The target was a NIF system FeS cluster assembly NifU C-terminal domain-containing protein from Desulfurococcaceae, of which the sequence studied may be a single domain.

Target sequence: MDKKPVEHVRRVAEKAIEIYNRYRSPEAIAELVDFKENGEEAVVAVRFSGSFCSTCGVRDWVEDYAYTLEELGYHAELVKYIEPEHGDNYRIGVFKIRIKGQENHSGDNQDARPT

Starting minibinder, 79 residues: SDEIRERALERVAAIARERGMSLPAVFRVHRVAKKRGITGISPDDARILMREFEEKFGDRYSDADEIMRLYLEALRDLQ

Here is the predicted structure of the unmutated complex.
């Protein structure tokens, strides 16, 4: 029941790709390459390709995808940054997206839990 | 509004591409401005933007001050 619409979070990750690319293409073009979800968080792998790999601050370009997700209302962070071994012009970022309680109606919560 | 800030982002990104300035800094200035609701018309906008940017990113981008000035100028011009 309360589960969570995996499709909704995946759709948000895809929307963030579109927003990212609107302003950063063609220097960096992001594409979603893996998506997994376990009810509490989603883990998304995104490949970023382009000439940004030859500039300073390459990790900043990758990290901006997490900021794009935050603009859509989701807490997200870059948890793994993968560089190719052969100097190819891409990077892969792995991001954790915290799933808000948008799916669980459980409006019943007996006690407040500090976090 | 968000539309005006997005148009400012596009204008400053184009300038940064032309002049070889840091595009990641442009995107991060835009993000701070959006988070703090910077409009370009308040007399406190520059101070707020510069302080918040420095708190979050430090002195990572040597061209950040010029980018922030360009961004605020674009916002004012687009009002």
């Amino acid at each position: 029941m309360d589960k969570k619409p995996v499709e909704h979070v995946r759709r948000v990750a895809e929307k963030a790709i579109e927003i990212y690319n609107r302003y950063r293409s063609p220097e960096a073009i992001a594409e979603l390459v893996d998506f997994k979800e376990n009810g509490e968080e989603a883990v998304v792998a995104v490949r970023f390709s382009g000439s940004f790999c030859s500039t300073c601050g390459v990790r900043d370009w990758v990290e901006d995808y997490a900021y794009t997700l935050e603009e859509l209302g989701y807490h997200a962070e870059l948890v793994k940054y993968i560089e190719p071994e052969h100097g190819d012009n891409y990077r892969i970022g792995v991001f954790k997206i915290r799933i808000k309680g948008q799916e669980n109606h459980s409006g019943d919560n007996q006690d407040a839990r500090p976090t | 509004s968000d539309e005006i800030r997005e148009r400012a982002l596009e204008r400053v990104a184009a300038i940064a591409r032309e002049r070889g300035m840091s595009l990641p800094a442009v995107f991060r200035v835009h993000r701070v401005a959006k988070k703090r609701g910077i409009t370009g018309i308040s007399p406190d906008d520059a101070r707020i933007l510069m302080r918040e940017f420095e708190e979050k990113f430090g002195d990572r981008y040597s061209d950040a001050d010029e980018i922030m000035r360009l961004y605020l100028e674009a916002l004012r011009d687009l009002q």

The site on the target comprised Arg22, Asp60, Trp61, Glu63, Asp64, Tyr67, Glu70 and Glu71 in helices, and Tyr23, Arg24, Glu27, Cys56 and Gly57 in loops. All structures and binding effects described here were computed, and none is an experimental observation. Each step was built on, and compared with, the best design so far, called the reference. Mutations always refer to the binder.

## Step 1: R28K

The binder was changed by R28K, and the predicted consequence was impaired binding. In helix 2, Arg28 had formed salt bridges with target Glu63 and Asp64, hydrogen-bonded to the Asp60 backbone, and rested against Asp60 and Tyr67. Lysine kept only the Asp64 bridge and the Asp60 packing, and the pose shifted. Its single amine probably could not span this acidic cluster as the broad guanidinium group had. Arg28 was retained.

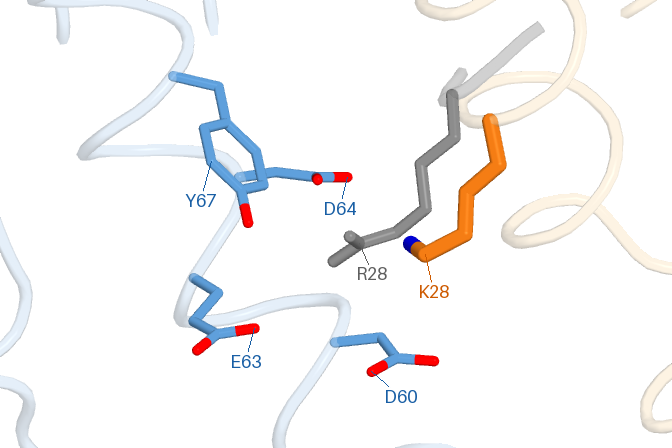
R28K beside target Asp60, Glu63, Asp64 and Tyr67, with the old side chain in gray, the new one in orange and target residues in blue. Here and below, any dashes link polar atoms that lie close in one sampled model; the discussion ignores those that don't recur across predictions.

## Step 2: R31Y+K34V

Carrying R31Y+K34V, the binder was predicted to interact far more weakly than the reference. In helix 2, Arg31 had paired with target Glu70, lain against Tyr67 and hydrogen-bonded to its backbone, while Lys34 had paired with Glu71. The variant could not be placed reliably on the target. Removing both positive charges opposite these glutamates may have been responsible, but the individual effects were unresolved. Neither mutation was kept.

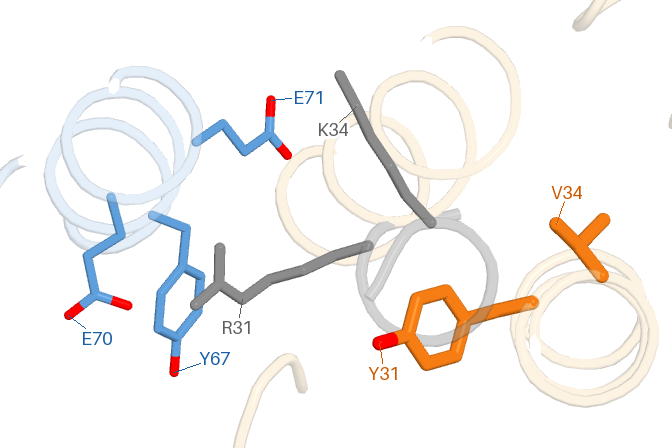
R31Y+K34V, overlaid on the earlier pose, near target Tyr67, Glu70 and Glu71.

## Step 3: E52D

The E52D variant outperformed the reference in predicted binding. Neither glutamate nor the shorter aspartate at this helix 3 position touched the target consistently. Elsewhere, binder Pro24 lost its packing with target Asp60, as did binder Arg28 with Tyr67. These contacts did not explain the gain. The variant became the reference.

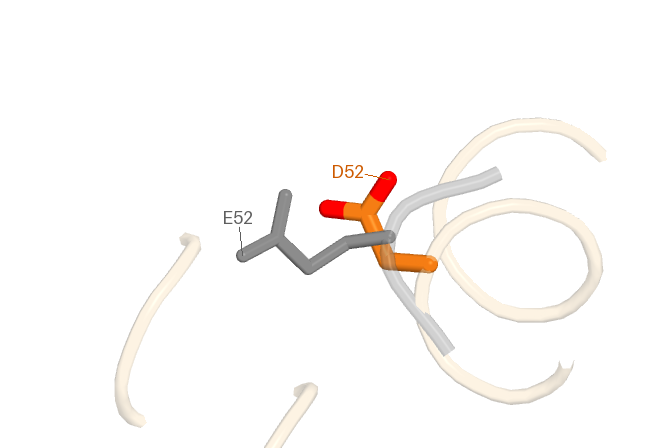
E52D, with no target residue near enough to be drawn.

## Step 4: R17N+R60K

Introducing R17N+R60K severely impaired predicted binding. In helix 1, Asn17 preserved the arginine's hydrogen bond to the target Tyr23 backbone, but lost its salt bridge and packing with Glu27. In a binder loop, Lys60 still paired with target Asp60. Packing also rearranged elsewhere, with binder Phe27 leaving target Trp61. The lost Glu27 pairing was a plausible cause, although neither mutation was isolated. Both were discarded.

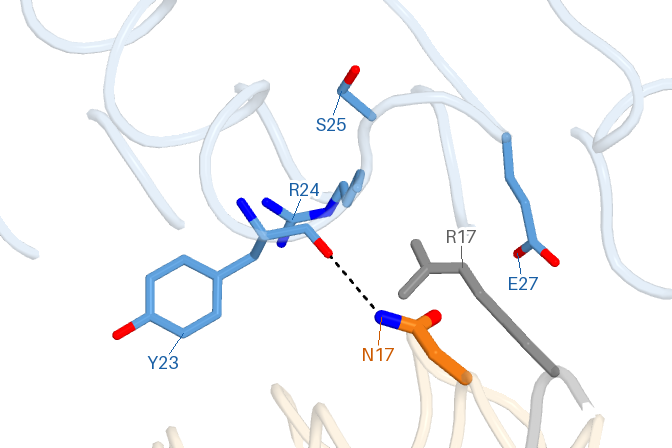
R17N with target Tyr23, Arg24, Ser25 and Glu27.

## Step 5: A13L+R31M

With A13L+R31M, the modelled interaction was stronger than that of the reference. In helix 1, Leu13 reached target Tyr23, which alanine had not steadily touched. Met31 gave up the arginine's Glu70 salt bridge and Tyr67 backbone hydrogen bond, and lay against Asp64 and Tyr67. Binder Glu10 also gained a hydrogen bond to Tyr23. Nonpolar coverage of the target tyrosines may have outweighed the lost polar contacts, though credit belonged to the pair. Both mutations were carried forward.

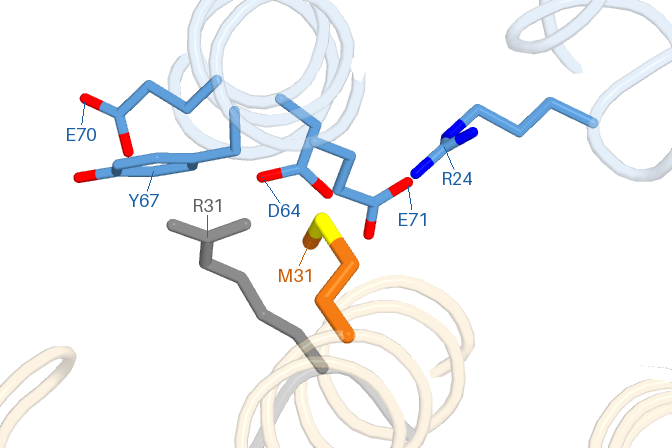
R31M among target Arg24, Asp64, Tyr67, Glu70 and Glu71.

## Step 6: E10I+K34N

The E10I+K34N variant underperformed the reference in the prediction. In helix 1, Ile10 still leaned on target Tyr23 but could not supply the glutamate's hydrogen bond, and binder Leu13 lost contact with that ring. Asn34, short and neutral, no longer engaged target Glu71. Any of these losses could have contributed, and the reference was unchanged.

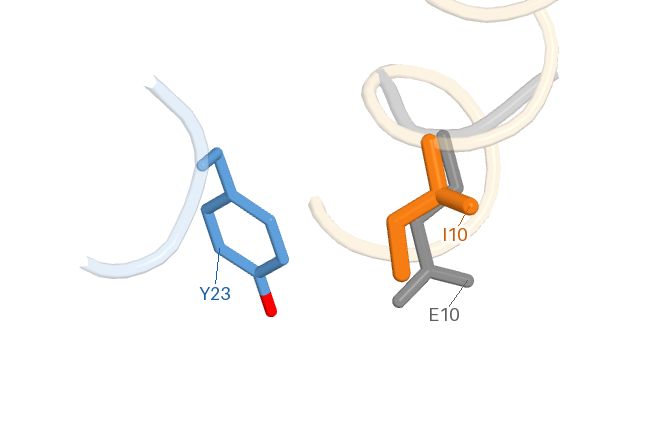
E10I next to target Tyr23.

## Step 7: M31Y+K56G

The mutations M31Y+K56G had no appreciable net effect on predicted binding. Tyr31 lay against target Tyr67 and Glu71, whereas methionine had touched Tyr67 and Asp64. In helix 3, glycine removed the Lys56 salt bridge with target Glu70 and its packing with Tyr67. The effects may have been small or may have cancelled. Tyrosine was thus tolerated at position 31 here, suggesting that it alone did not account for step 2. The pair was not adopted.

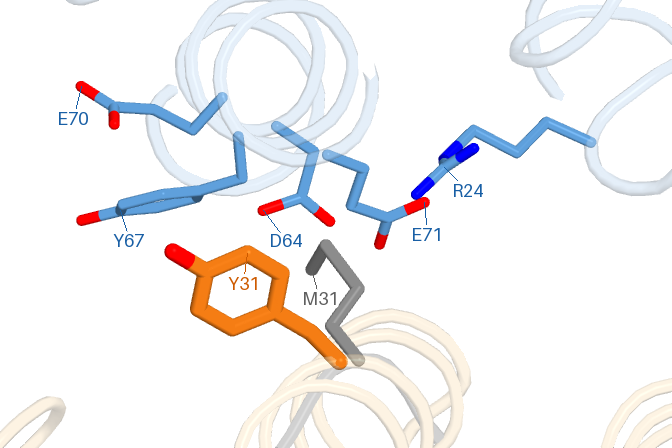
M31Y near target Asp64, Tyr67, Glu70 and Glu71.

## Step 8: M31N

Carrying M31N, the binder roughly matched the reference in computed binding strength. Asparagine surrendered the methionine's packing with target Asp64 and Tyr67, but its amide hydrogen-bonded to Glu71. The exchange appeared about even, implying that this position could use either polar or nonpolar contacts. Met31 remained in the reference.

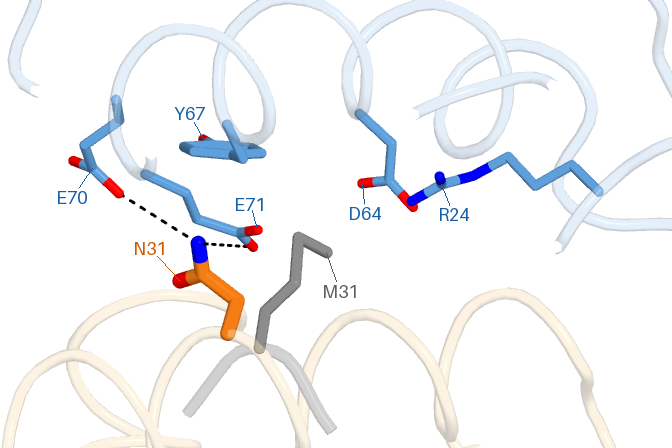
M31N near target Asp64, Tyr67 and Glu71.

## Step 9: R17G+F57Y

Predicted binding of the R17G+F57Y variant fell far below the reference. Arg17 had engaged target Glu27 and the Tyr23 backbone, while Phe57, in helix 3, had rested on target Tyr67. No dependable binding arrangement emerged for the variant. Glycine removed the charged side chain and may have loosened helix 1, but the added hydroxyl at position 57 could also have contributed. Both were dropped.

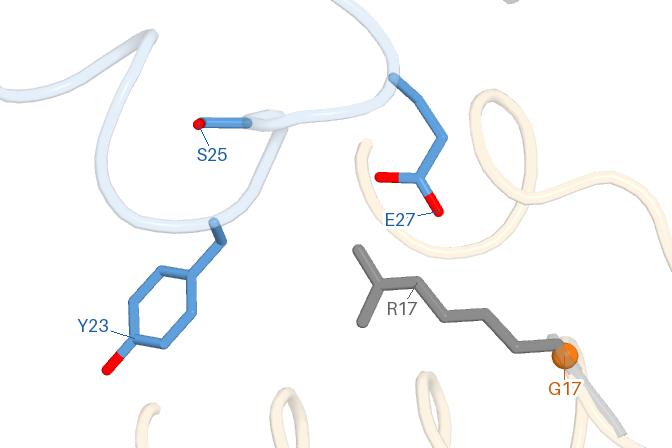
R17G, superposed on the earlier pose, with target Tyr23, Ser25 and Glu27.

## Step 10: F27D

Changing the binder by F27D greatly impaired predicted binding. From helix 2, Phe27 had nestled against target Tyr23, Arg24 and Trp61; with aspartate, the binder's position became uncertain. A small carboxylate presumably could not replace the ring in this largely aromatic environment, and would be costly to bury near the target's acidic residues. Phe27 was retained.

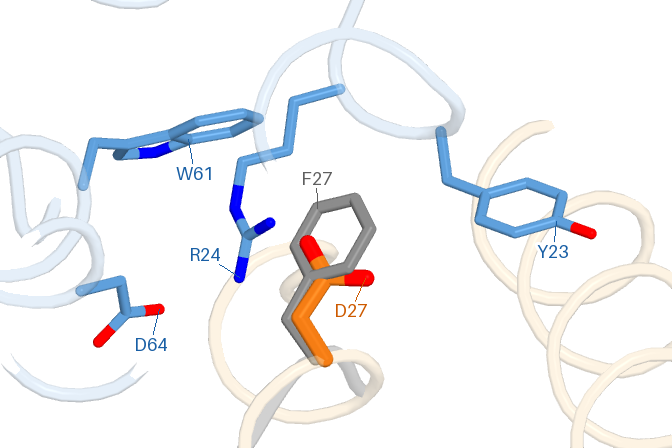
F27D, placed on the earlier pose, among target Tyr23, Arg24, Trp61 and Asp64.

## Step 11: R28Q

With R28Q, the expected interaction was much weaker than that of the reference. Arg28 had by then been bridging target Asp60, Glu63 and Asp64, and the neutral glutamine variant yielded no trustworthy complex. Together with the milder loss for lysine, this suggested that both positive charge and guanidinium geometry mattered. Arginine stayed.

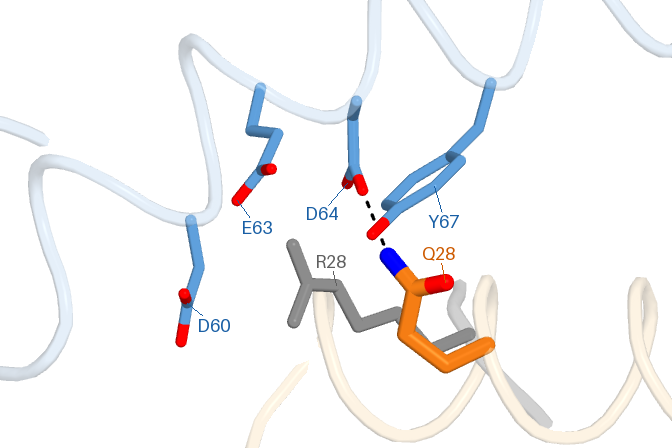
R28Q facing target Asp60, Glu63, Asp64 and Tyr67.

## Step 12: E6W+R17Y

The E6W+R17Y variant substantially underperformed the reference in modelled binding. In helix 1, Trp6 kept the glutamate's contact with target Tyr23 and also reached Ala112 and the Asp111 backbone, near the target's C-terminus. Tyr17 touched and hydrogen-bonded to target Glu27, but lacked the salt bridge and the Tyr23 backbone bond. Binder Arg28 and Met31 also lost packing with Asp64. Neutralizing position 17 again accompanied a large loss, although again alongside another mutation. Neither was retained.

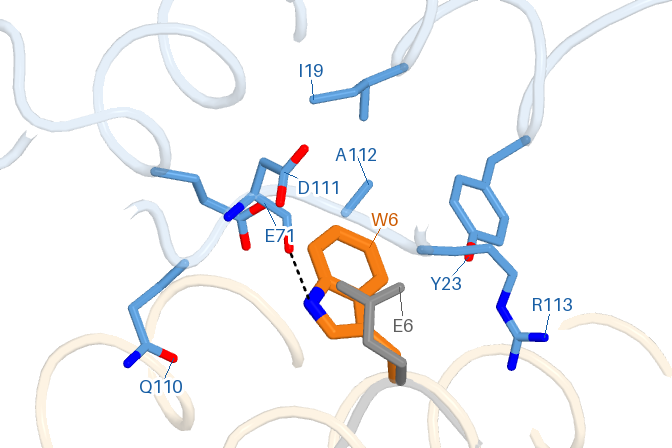
E6W, with the old binder overlaid on the new pose, near target Tyr23, Asp111 and Ala112.

## Step 13: M31H

The M31H mutation enhanced predicted binding. Histidine relinquished the methionine's contact with target Asp64, kept that with Tyr67, and both touched and hydrogen-bonded to Glu71. Binder Lys34 also settled against Glu71. The imidazole seemed to combine the packing offered by methionine with the hydrogen bond offered by asparagine. This variant became the reference.

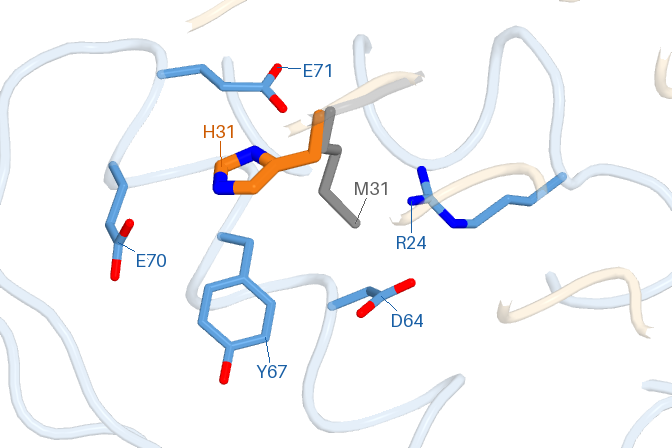
M31H with target Asp64, Tyr67, Glu70 and Glu71.

## Step 14: E10Q

Bearing E10Q, the binder was predicted to hold the target about as well as the reference. Glutamine stayed against target Tyr23 but lost the hydrogen bond, so that bond appeared dispensable. The decline in step 6 therefore more likely arose from losing Lys34 or from the branched shape of isoleucine. Glu10 was kept.

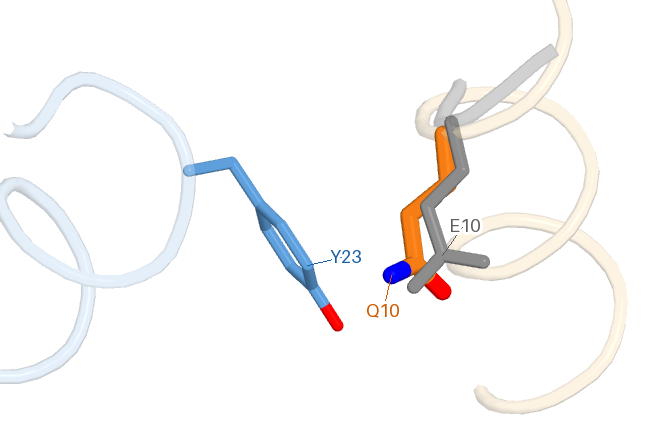
E10Q beside target Tyr23.

## Step 15: F57Y

The F57Y variant fell short of the reference in predicted binding. Both rings rested on target Tyr67, so the contacts did not explain the decline; the hydroxyl may have lacked a suitable partner. The loss was smaller than in step 9, suggesting that R17G had added to that result, although the references differed. Phe57 was retained.

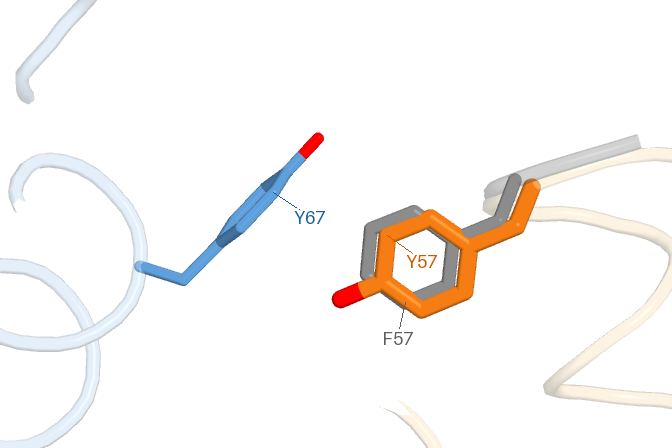
F57Y against target Tyr67.

## Step 16: R7H

The binder was changed by R7H, with essentially no effect on predicted binding. In helix 1, Arg7 had hydrogen-bonded to target Tyr23, whereas the shorter histidine made no persistent contact. This bond, too, seemed to contribute little. The mutation was not adopted.

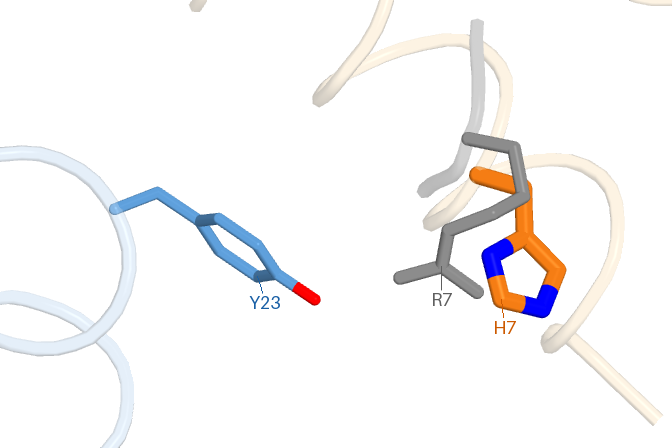
R7H near target Tyr23.

## Final design and preferences of the target

The best design, from step 13, carried A13L+R31H+E52D. It had a confidently modelled interface and far better predicted binding than the starting binder.

Final sequence: SDEIRERALERVLAIARERGMSLPAVFRVHHVAKKRGITGISPDDARILMRDFEEKFGDRYSDADEIMRLYLEALRDLQ

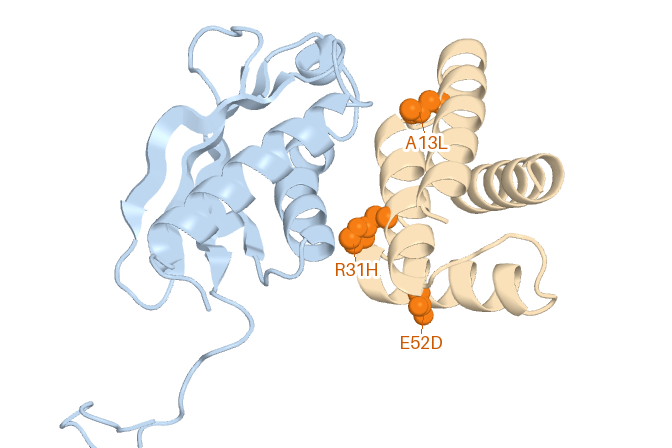
The final complex, with the target in pale blue, the binder in pale orange and side chains differing from the start as orange spheres.

The predictions favored a binder combining aromatic packing with well-placed positive charge. The clearest preferences were in helix 2: a large nonpolar ring at binder position 27 against target Tyr23, Arg24 and Trp61, and arginine at 28 against target Asp60, Glu63 and Asp64. Position 31 accepted varied chemistry but did best with histidine, which could touch target Tyr67 while hydrogen-bonding to Glu71. At binder position 57, phenylalanine was preferred to tyrosine.

The predictions also supported keeping binder Arg17 opposite target Glu27 and Lys34 opposite Glu71, although both were changed only in pairs. Binder Asp52 helped for unexplained reasons. Leu13 entered only alongside another mutation, and its Tyr23 contact was absent from the final model. The hydrogen bonds from binder positions 7 and 10 appeared individually optional. The changes most clearly disfavored were a small acidic residue at 27, lysine or especially glutamine at 28, and, with less certain attribution, loss of positive charge at 17.